Interviewer: The target is LALA0S01e03532g1_1 from Lachancea, with this sequence: MSTCGLKLSTLLRGSRSNVLGIGTDIVHLPRFAKLMARDASIKDMRTNERVLSKFMHTVELSKLQRMREERYQEKALVQFVAGVWATKEAVYKSLSSRLDHDKTALPPAKYIYTQLCYKTNDSNGSPKVVIDPKLANVYPNFKQDFIEKTEFLLSLSHDDSYLVSFVCHVSV

The starting design is a 67-residue minibinder: GKSRYSAFILINKKKRKSMGLLFDTENKEIAALAIIDLDTKEEMQLPDAPTEENRKIAEKIIKDFLS

Predicted starting complex, target first:
């Protein structure tokens, strides 16, 4: 039923807009924690890394490993992983909702989740998305048409029950 | 260029919805917003351009969200 909303947002885009697309996502944290705990991969570090590497960038996987080594509580680990997931979903939606290009030829979702960008924090501790500066030129048309001279703005909010992401893909 | 946009999330647990809002600090206008249902994850992406018509639509949607 969201087809009407997608068409409305694209019909109302103005010529002076620097916003190329937007996306949002939500994670129910207790349910997400149960899924992570019940998966045998959480108890097996190699299997856990194999599952998470399907949607996490190596920078994010390295951070998760450091948090484990520093003995962060399970809630904090779950919240971090949920934040990465919700952010990547919102990034993908911000790309797939653009109308200034044919629906098109986005790279596979795994590429967008694991290679294109990573979630980190700025010097003030605020969450941000960084387009990987070492991004290989595997999809040169995508890089030229969708990524160059753009950035992803991120807002992330959570309580004990929910984590919500809001991503805006903007030209610079 | 830095700080042209401010992005916010508002959560309304009573209405069971969350709103993402992008504010254009240069033009002092709402540049984009999205609403997602906390339970179903259904989303509505609404106008992202700073036109007079889009601003009025966004203001009505925000008022309804906060009411």

How does it sit on the target?

Designer: Every structure and outcome here comes from a computational model, and none is measured in an assay. The binder lays four strands against the target. Its Ile9 touches target residues 155–157 and 164–166, while its Tyr5 rests against target Asn18, Val19, Leu153 and Val170. Binder Ala32, Ala34 and Ile36 follow the target strand from Ile22 to Ile26. Binder Lys13 and Glu43 form salt bridges with target Asp159 and Lys93, respectively.

Interviewer: Each mutant faces the incumbent, the best design so far. What do the binder swaps Q45L and K60E do?

Designer: They are predicted to stabilize the complex greatly, and both are kept. In strand 4, Gln45 hydrogen-bonds to the backbone of target Ile22. Leucine gives up that bond but still lies against the isoleucine, plausibly a better hydrophobic match. The pose shifts, bringing binder Pro47 onto Ile22 too. Helix position 60 has no lasting target contact either way, though the swaps' effects cannot be separated.

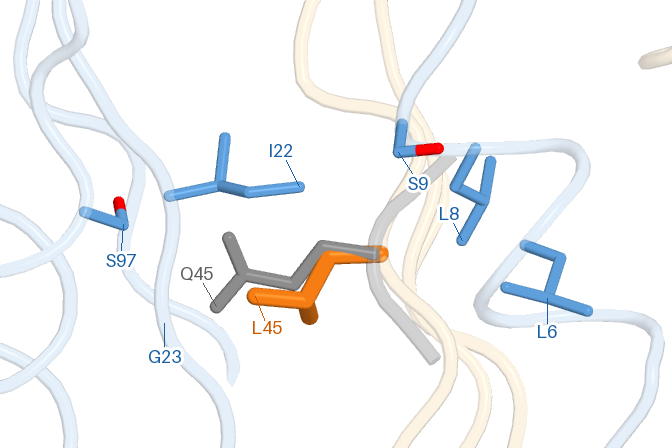
Q45L near target Ile22 and Gly23, with the old side chain gray, the new one orange and target residues blue. Only one of the repeated predictions is pictured each time, with dashes for its possible hydrogen bonds; a bond that most other predictions lack is treated as absent in the text.

Interviewer: What about F8N with I9L?

Designer: That mutant is a far poorer predicted binder. In strand 1, position 8 only grazes the target before and after. Leu9 keeps isoleucine's neighbors and adds a backbone hydrogen bond to target Ser155, but the binder moves, losing contacts from strand 3 to target Ile22, Thr24 and Asp25. Either the altered branching or the missing ring could disturb the sheet's fit.

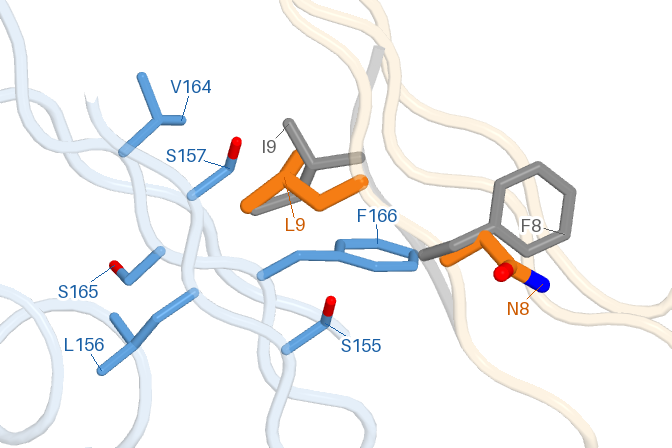
I9L and F8N beside target Ser155, Val164 and Phe166.

Interviewer: And S3L with E29L?

Designer: The pair is computed to be strongly unfavorable. Neither loop residue Ser3 nor strand 3 residue Glu29 touches the target consistently, yet the mutant cannot be placed reliably. The contacts don't explain this.

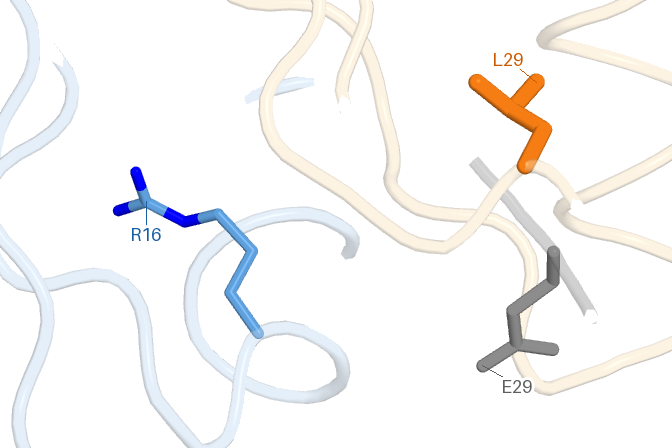
E29L near target Arg16.

Interviewer: How do I9E and A32G fare?

Designer: They are predicted to destabilize the complex severely, leaving no dependable pose. Binder Ile9 normally sits against target Val164 and Phe166, where burying a carboxylate would probably be costly. Glycine at 32 also removes the methyl group that meets target Ile22, and may loosen strand 3.

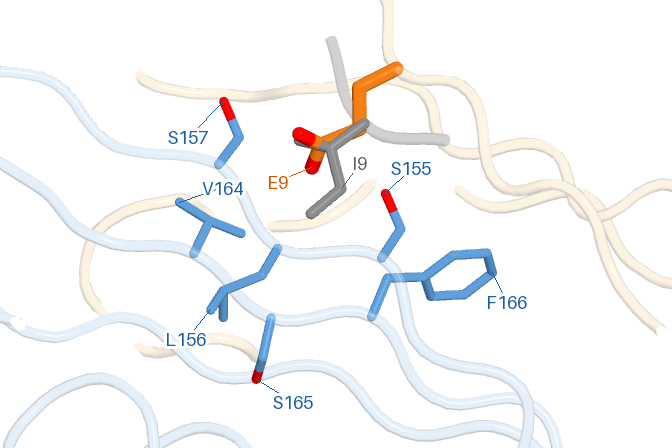
I9E overlaid on the earlier pose, beside target Ser155, Val164 and Phe166.

Interviewer: What happens with G20L and L45R?

Designer: Together they are computed to be highly unfavorable, and the binder's placement becomes uncertain. Gly20 in strand 2 just brushes target Phe166, so there may be little room for leucine. Arginine at 45 puts a charge where leucine meets the nonpolar target Ile22.

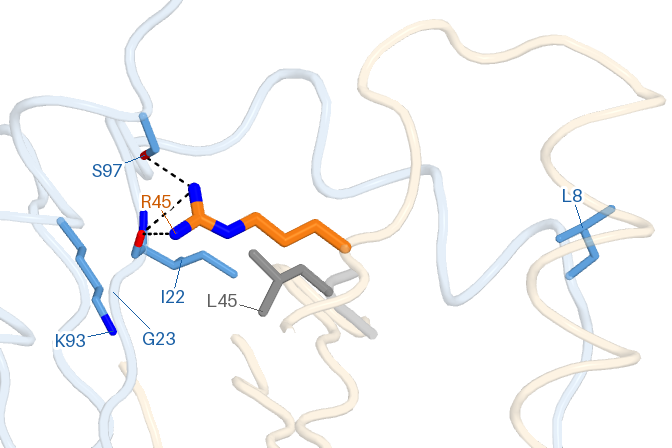
L45R with target Ile22, Lys93 and Ser97.

Interviewer: And G20V with L21R?

Designer: This is a much poorer predicted binder. Val20 does press against target Phe166, while Arg21 loses leucine's faint contact with it. The binder shifts, gaining contacts around target His158 and Asp159, but its Tyr5, Ile9 and Ser18 each lose one. Bulk at 20 may wedge the sheets apart, which would fit both valine and leucine.

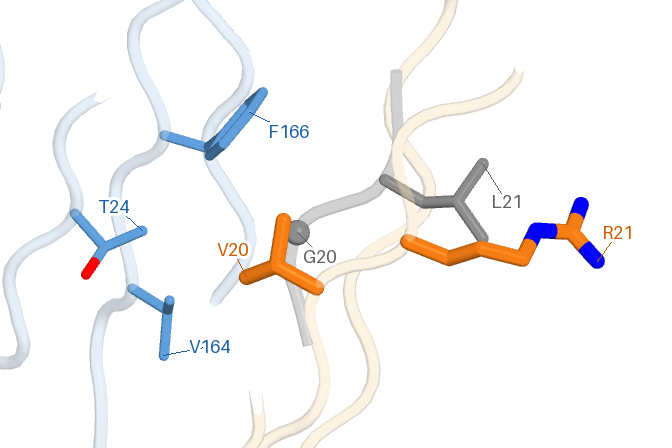
G20V and L21R near target Thr24, Val164 and Phe166.

Interviewer: What comes of K41G and P50D?

Designer: The mutant is a better predicted binder and becomes the incumbent. Loop residue Pro50 touches only target Gly14. Aspartate keeps that contact and adds a salt bridge to target Arg16 and a hydrogen bond to the Ser17 backbone, so an acid seems to suit this basic, polar loop. In strand 4, Gly41 gives up lysine's hydrogen bond and most of its contact with target Ile26. The loop gains may outweigh that, but neither swap is tested alone.

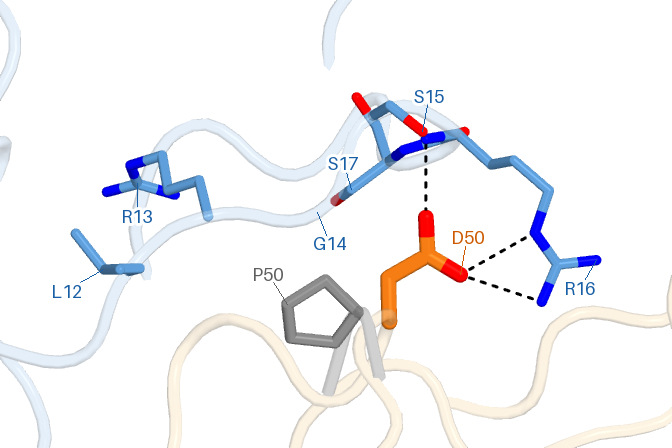
P50D beside target Gly14, Arg16 and Ser17.

Interviewer: How about Y5S with S18E?

Designer: They are predicted to destabilize the complex sharply, and no clear pose emerges. In strand 1, Tyr5 hydrogen-bonds to the target Asn18 backbone and covers Val19, Leu153 and Val170, a patch serine is probably too small to span. In strand 2, Glu18 brings a charge to where serine meets the hydrophobic target Val164.

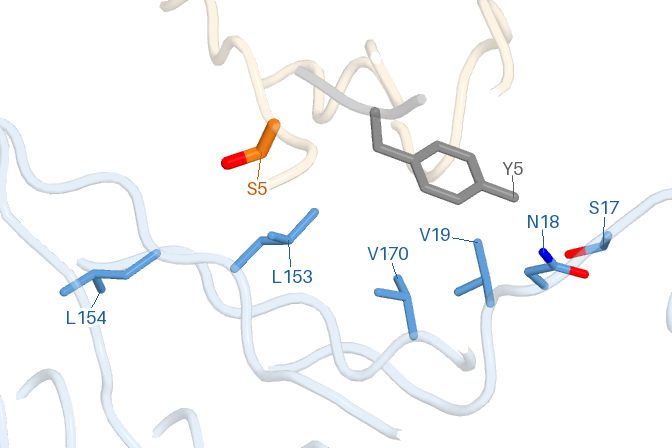
Y5S overlaid on the earlier pose, with target Asn18, Val19, Leu153 and Val170.

Interviewer: What do R4F and A7K give?

Designer: A far poorer predicted binder, with no trustworthy placement. Binder loop residue Arg4 hydrogen-bonds to the backbone of target Arg16, which a phenyl ring cannot do. Ala7 in strand 1 lightly touches target Ser155 and Phe166, where a long, charged lysine may fit badly.

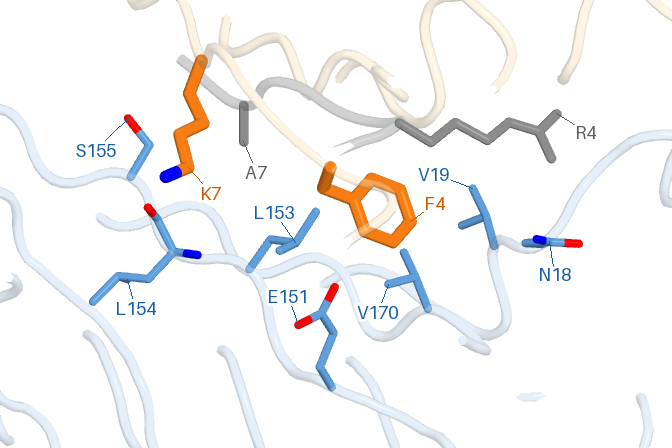
R4F and A7K overlaid on the earlier pose, near target Asn18, Leu153 and Ser155.

Interviewer: And I11M with E43Q?

Designer: That pair is computed to be unfavorable. In strand 1, Met11 reaches target Val164, whereas isoleucine only skims Ser157. In strand 4, Gln43 hydrogen-bonds to the target Thr24 backbone and removes a like charge near Asp25, but forfeits the salt bridge to Lys93. Binder Leu22 also leaves target Phe166. These losses may outweigh the gains.

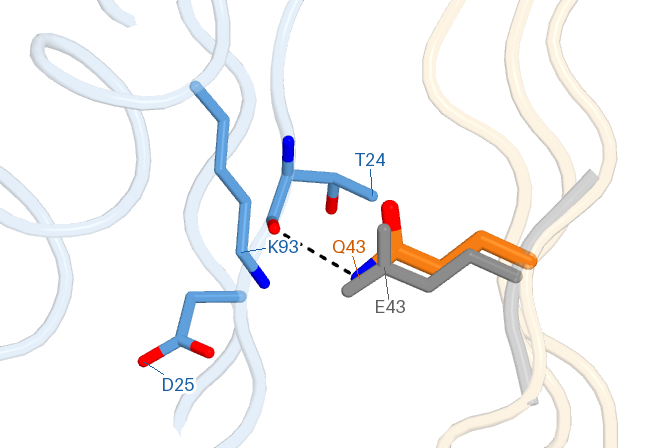
E43Q with target Thr24, Asp25 and Lys93.

Interviewer: What is the effect of A7L and L22F?

Designer: They are predicted to destabilize the complex. Leu7 makes fuller contact than alanine, covering target residues 153–155 and Phe166. In strand 2, Phe22 keeps target Cys168 but trades Phe166 for Val19, Leu153 and Val170. Binder Tyr5 loses that same Val19 and Val170, suggesting the larger residues compete for a patch already occupied.

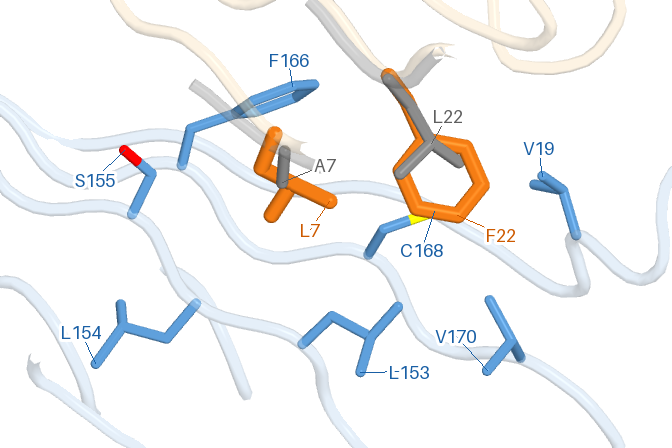
L22F and A7L beside target Val19, Leu153, Phe166 and Val170.

Interviewer: How does F8Y with A34F compare?

Designer: It is a much poorer predicted binder, and its pose is unresolved. Ala34 in strand 3 fits against target Thr24 and Phe166, probably too tightly to admit a ring. Tyr8 adds a hydroxyl at a position with little target contact, and its share is unclear.

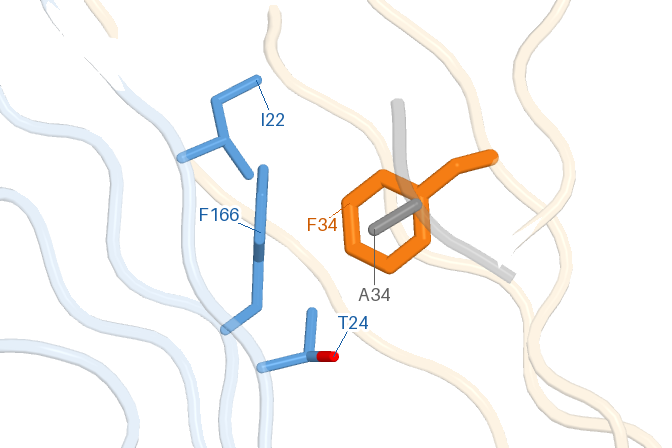
A34F with target Ile22, Thr24 and Phe166.

Interviewer: What about R16A and E53D?

Designer: They are computed to be favorable, so both join the incumbent. The binder's own Arg16, in strand 2, by now only grazes target Tyr162, and alanine makes no lasting contact. Neither does either acid at helix position 53. Elsewhere, binder Asn27 and Asp50 gain hydrogen bonds to the target Arg16 backbone and Ser15, while binder Tyr5 trades packing against target Asn18 and Val19 for Ser17. The benefit may be indirect, since the swapped residues' contacts don't account for it.

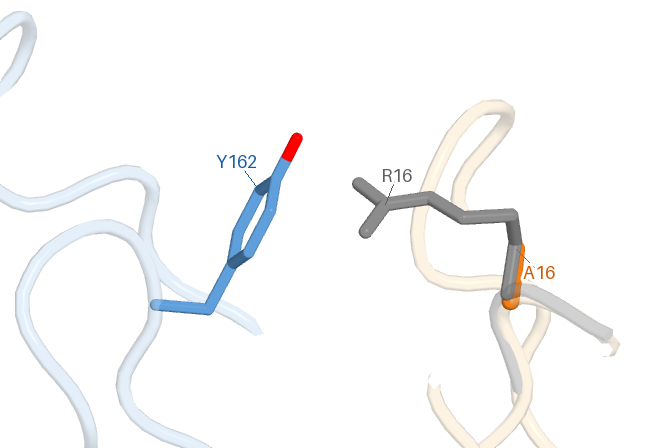
Binder R16A near target Tyr162.

Interviewer: And A32V with D50N?

Designer: Those swaps are predicted to destabilize the complex greatly. Val32 keeps target Ile22 and adds Val19, but Asn50 retains none of aspartate's hydrogen bonds to target residues 15–17. The pose changes, and binder Arg4 and Tyr5 lose their hydrogen bonds to that loop too. Asparagine is nearly aspartate's size, so the charge may matter, although valine could also displace the sheet.

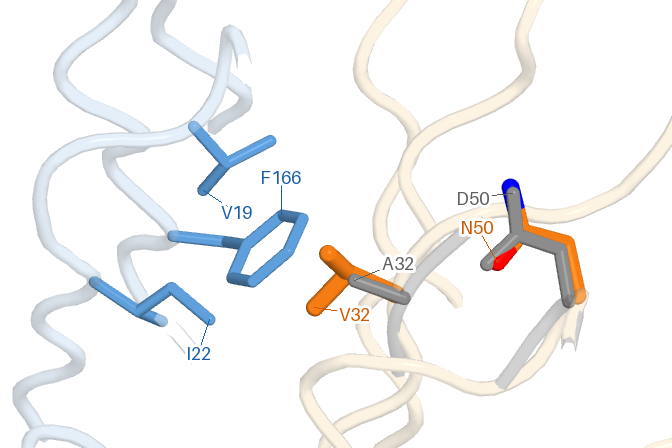
D50N and A32V with target Val19, Ile22 and Phe166, the old binder overlaid on the new pose.

Interviewer: What follows from I11M with L22Y?

Designer: The combination is computed to be very unfavorable. Met11 reaches target Tyr162 and Val164. Where Leu22 touches only target Cys168, tyrosine adds packing and hydrogen bonds to the backbone around Leu153 and Phe166. However, binder Arg4, Tyr5 and Ile9 each lose a hydrogen bond, so the added bulk may unseat strand 1.

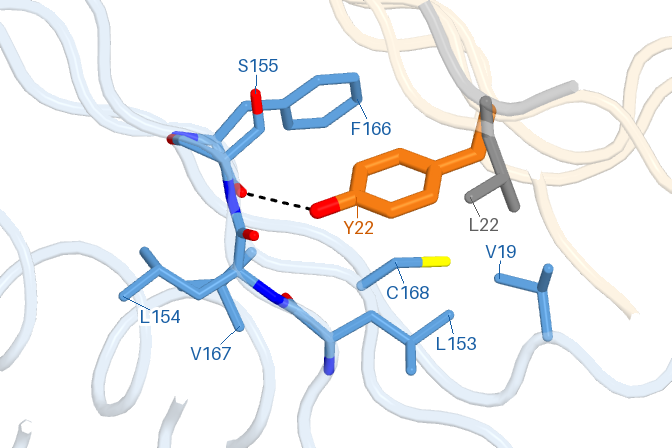
L22Y among target Leu153, Ser155, Phe166 and Cys168.

Interviewer: How do I9Y and A32Y turn out?

Designer: They make a far poorer predicted binder that finds no convincing pose. Binder Ile9 is closely surrounded by two target strands, and Ala32 lies directly against target Ile22. Tyrosine could overfill either site.

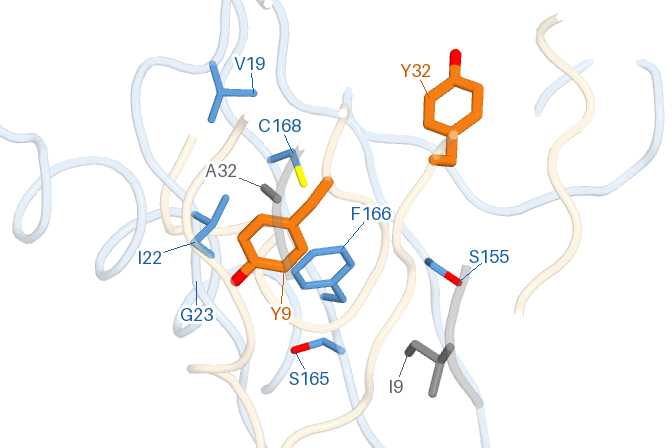
I9Y and A32Y overlaid on the earlier pose, near target Ile22, Ser155 and Phe166.

Interviewer: What about L22F with D24H?

Designer: This pair is predicted to destabilize the complex heavily, leaving its geometry in doubt. Phenylalanine again enlarges the residue facing target Cys168. Binder Asp24, also in strand 2, only brushes target Arg16 and Ser17, but histidine removes a negative charge that may complement that loop.

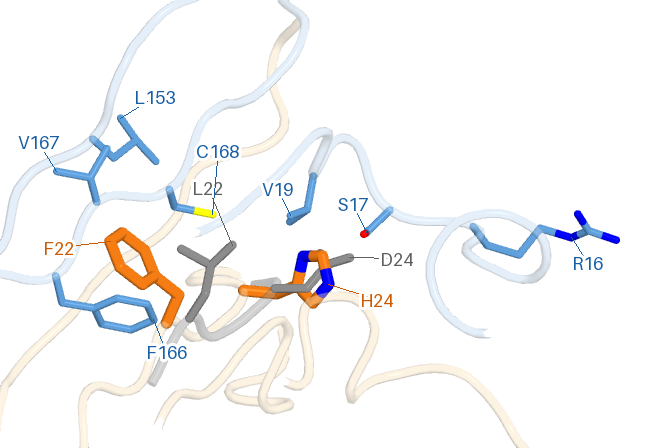
L22F and D24H near target Arg16, Ser17 and Cys168.

Interviewer: And F8A with D24A?

Designer: They are computed to be strongly unfavorable, with no reliable pose. Both original residues have only marginal target contacts, which explain little. Every mutant replacing Phe8 or Asp24 fares badly, so they might support the binder's fold, though each always changes alongside another residue.

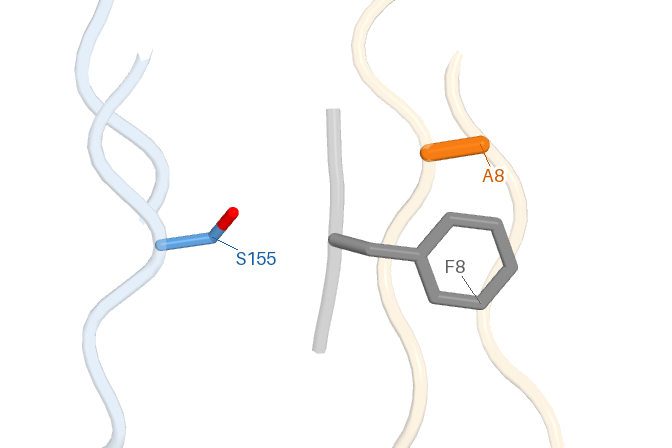
F8A near target Ser155.

Interviewer: What do G41V and D50V do?

Designer: The result is a much poorer predicted binder. Val41 restores packing against target Ile26, but nonpolar Val50 loses the hydrogen bonds to target residues 15–17. The binder shifts, and its Arg4 and Asn27 release the target Arg16 backbone. As with asparagine, this suggests that Asp50 helps hold the loop.

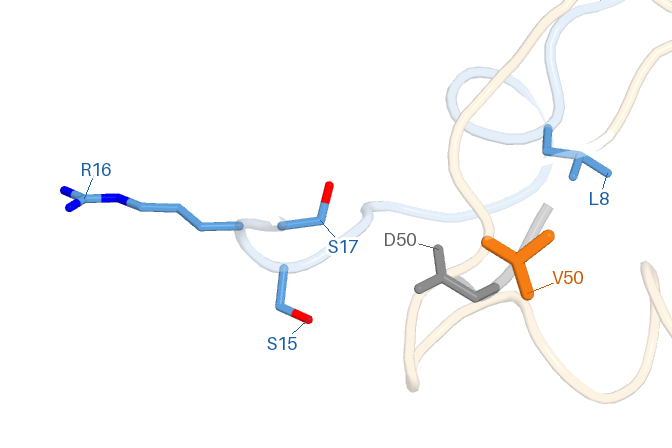
D50V beside target Ser15, Arg16 and Ser17.

Interviewer: Which design is best overall?

Designer: The one carrying R16A, K41G, Q45L, P50D, E53D and K60E. It is a far better predicted binder than the start, with a confidently modelled interface. Its sequence is: GKSRYSAFILINKKKAKSMGLLFDTENKEIAALAIIDLDTGEEMLLPDADTEDNRKIAEEIIKDFLS

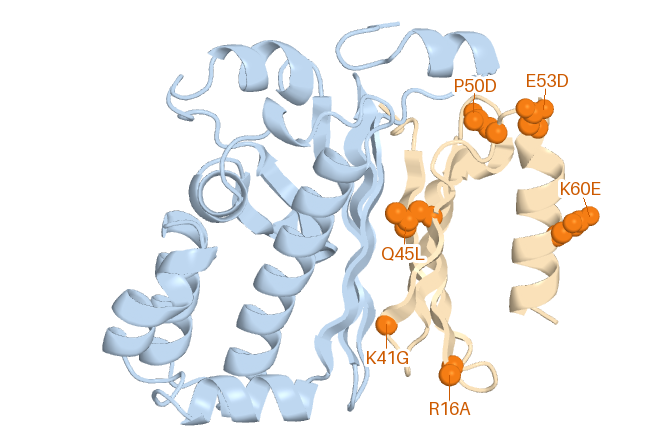
The whole final complex, with the target pale blue, the binder pale orange and side chains that differ from the start as orange spheres.

Interviewer: So what does this target want from a binder?

Designer: The swaps all come in pairs, so preferences at single positions are inferences. Against the target's strands, the predictions favor closely fitted hydrophobic side chains: isoleucine at binder position 9 against target Val164 and Phe166, tyrosine at 5 over Leu153 and Val170, leucine at 22 against Cys168, and leucine at 45 beside Ile22. They favor keeping binder Ala7, Gly20, Ala32 and Ala34 at their present small sizes.

For the target loop from Arg13 to Asn18, they favor polar partners, especially aspartate at binder position 50, supported by Arg4 and Asn27. In the final model, binder Glu29 and Asp48 also pair with target Arg16 and Arg13, while binder Lys13 and Glu43 keep their salt bridges.

The predictions disfavor charges in the hydrophobic center, aromatic rings at binder positions 9, 22, 32 and 34, and replacing Phe8 or Asp24 just because they hardly meet the target. They also argue against adding contacts at the expense of those that binder Tyr5, Ile9 and Asp50 already make.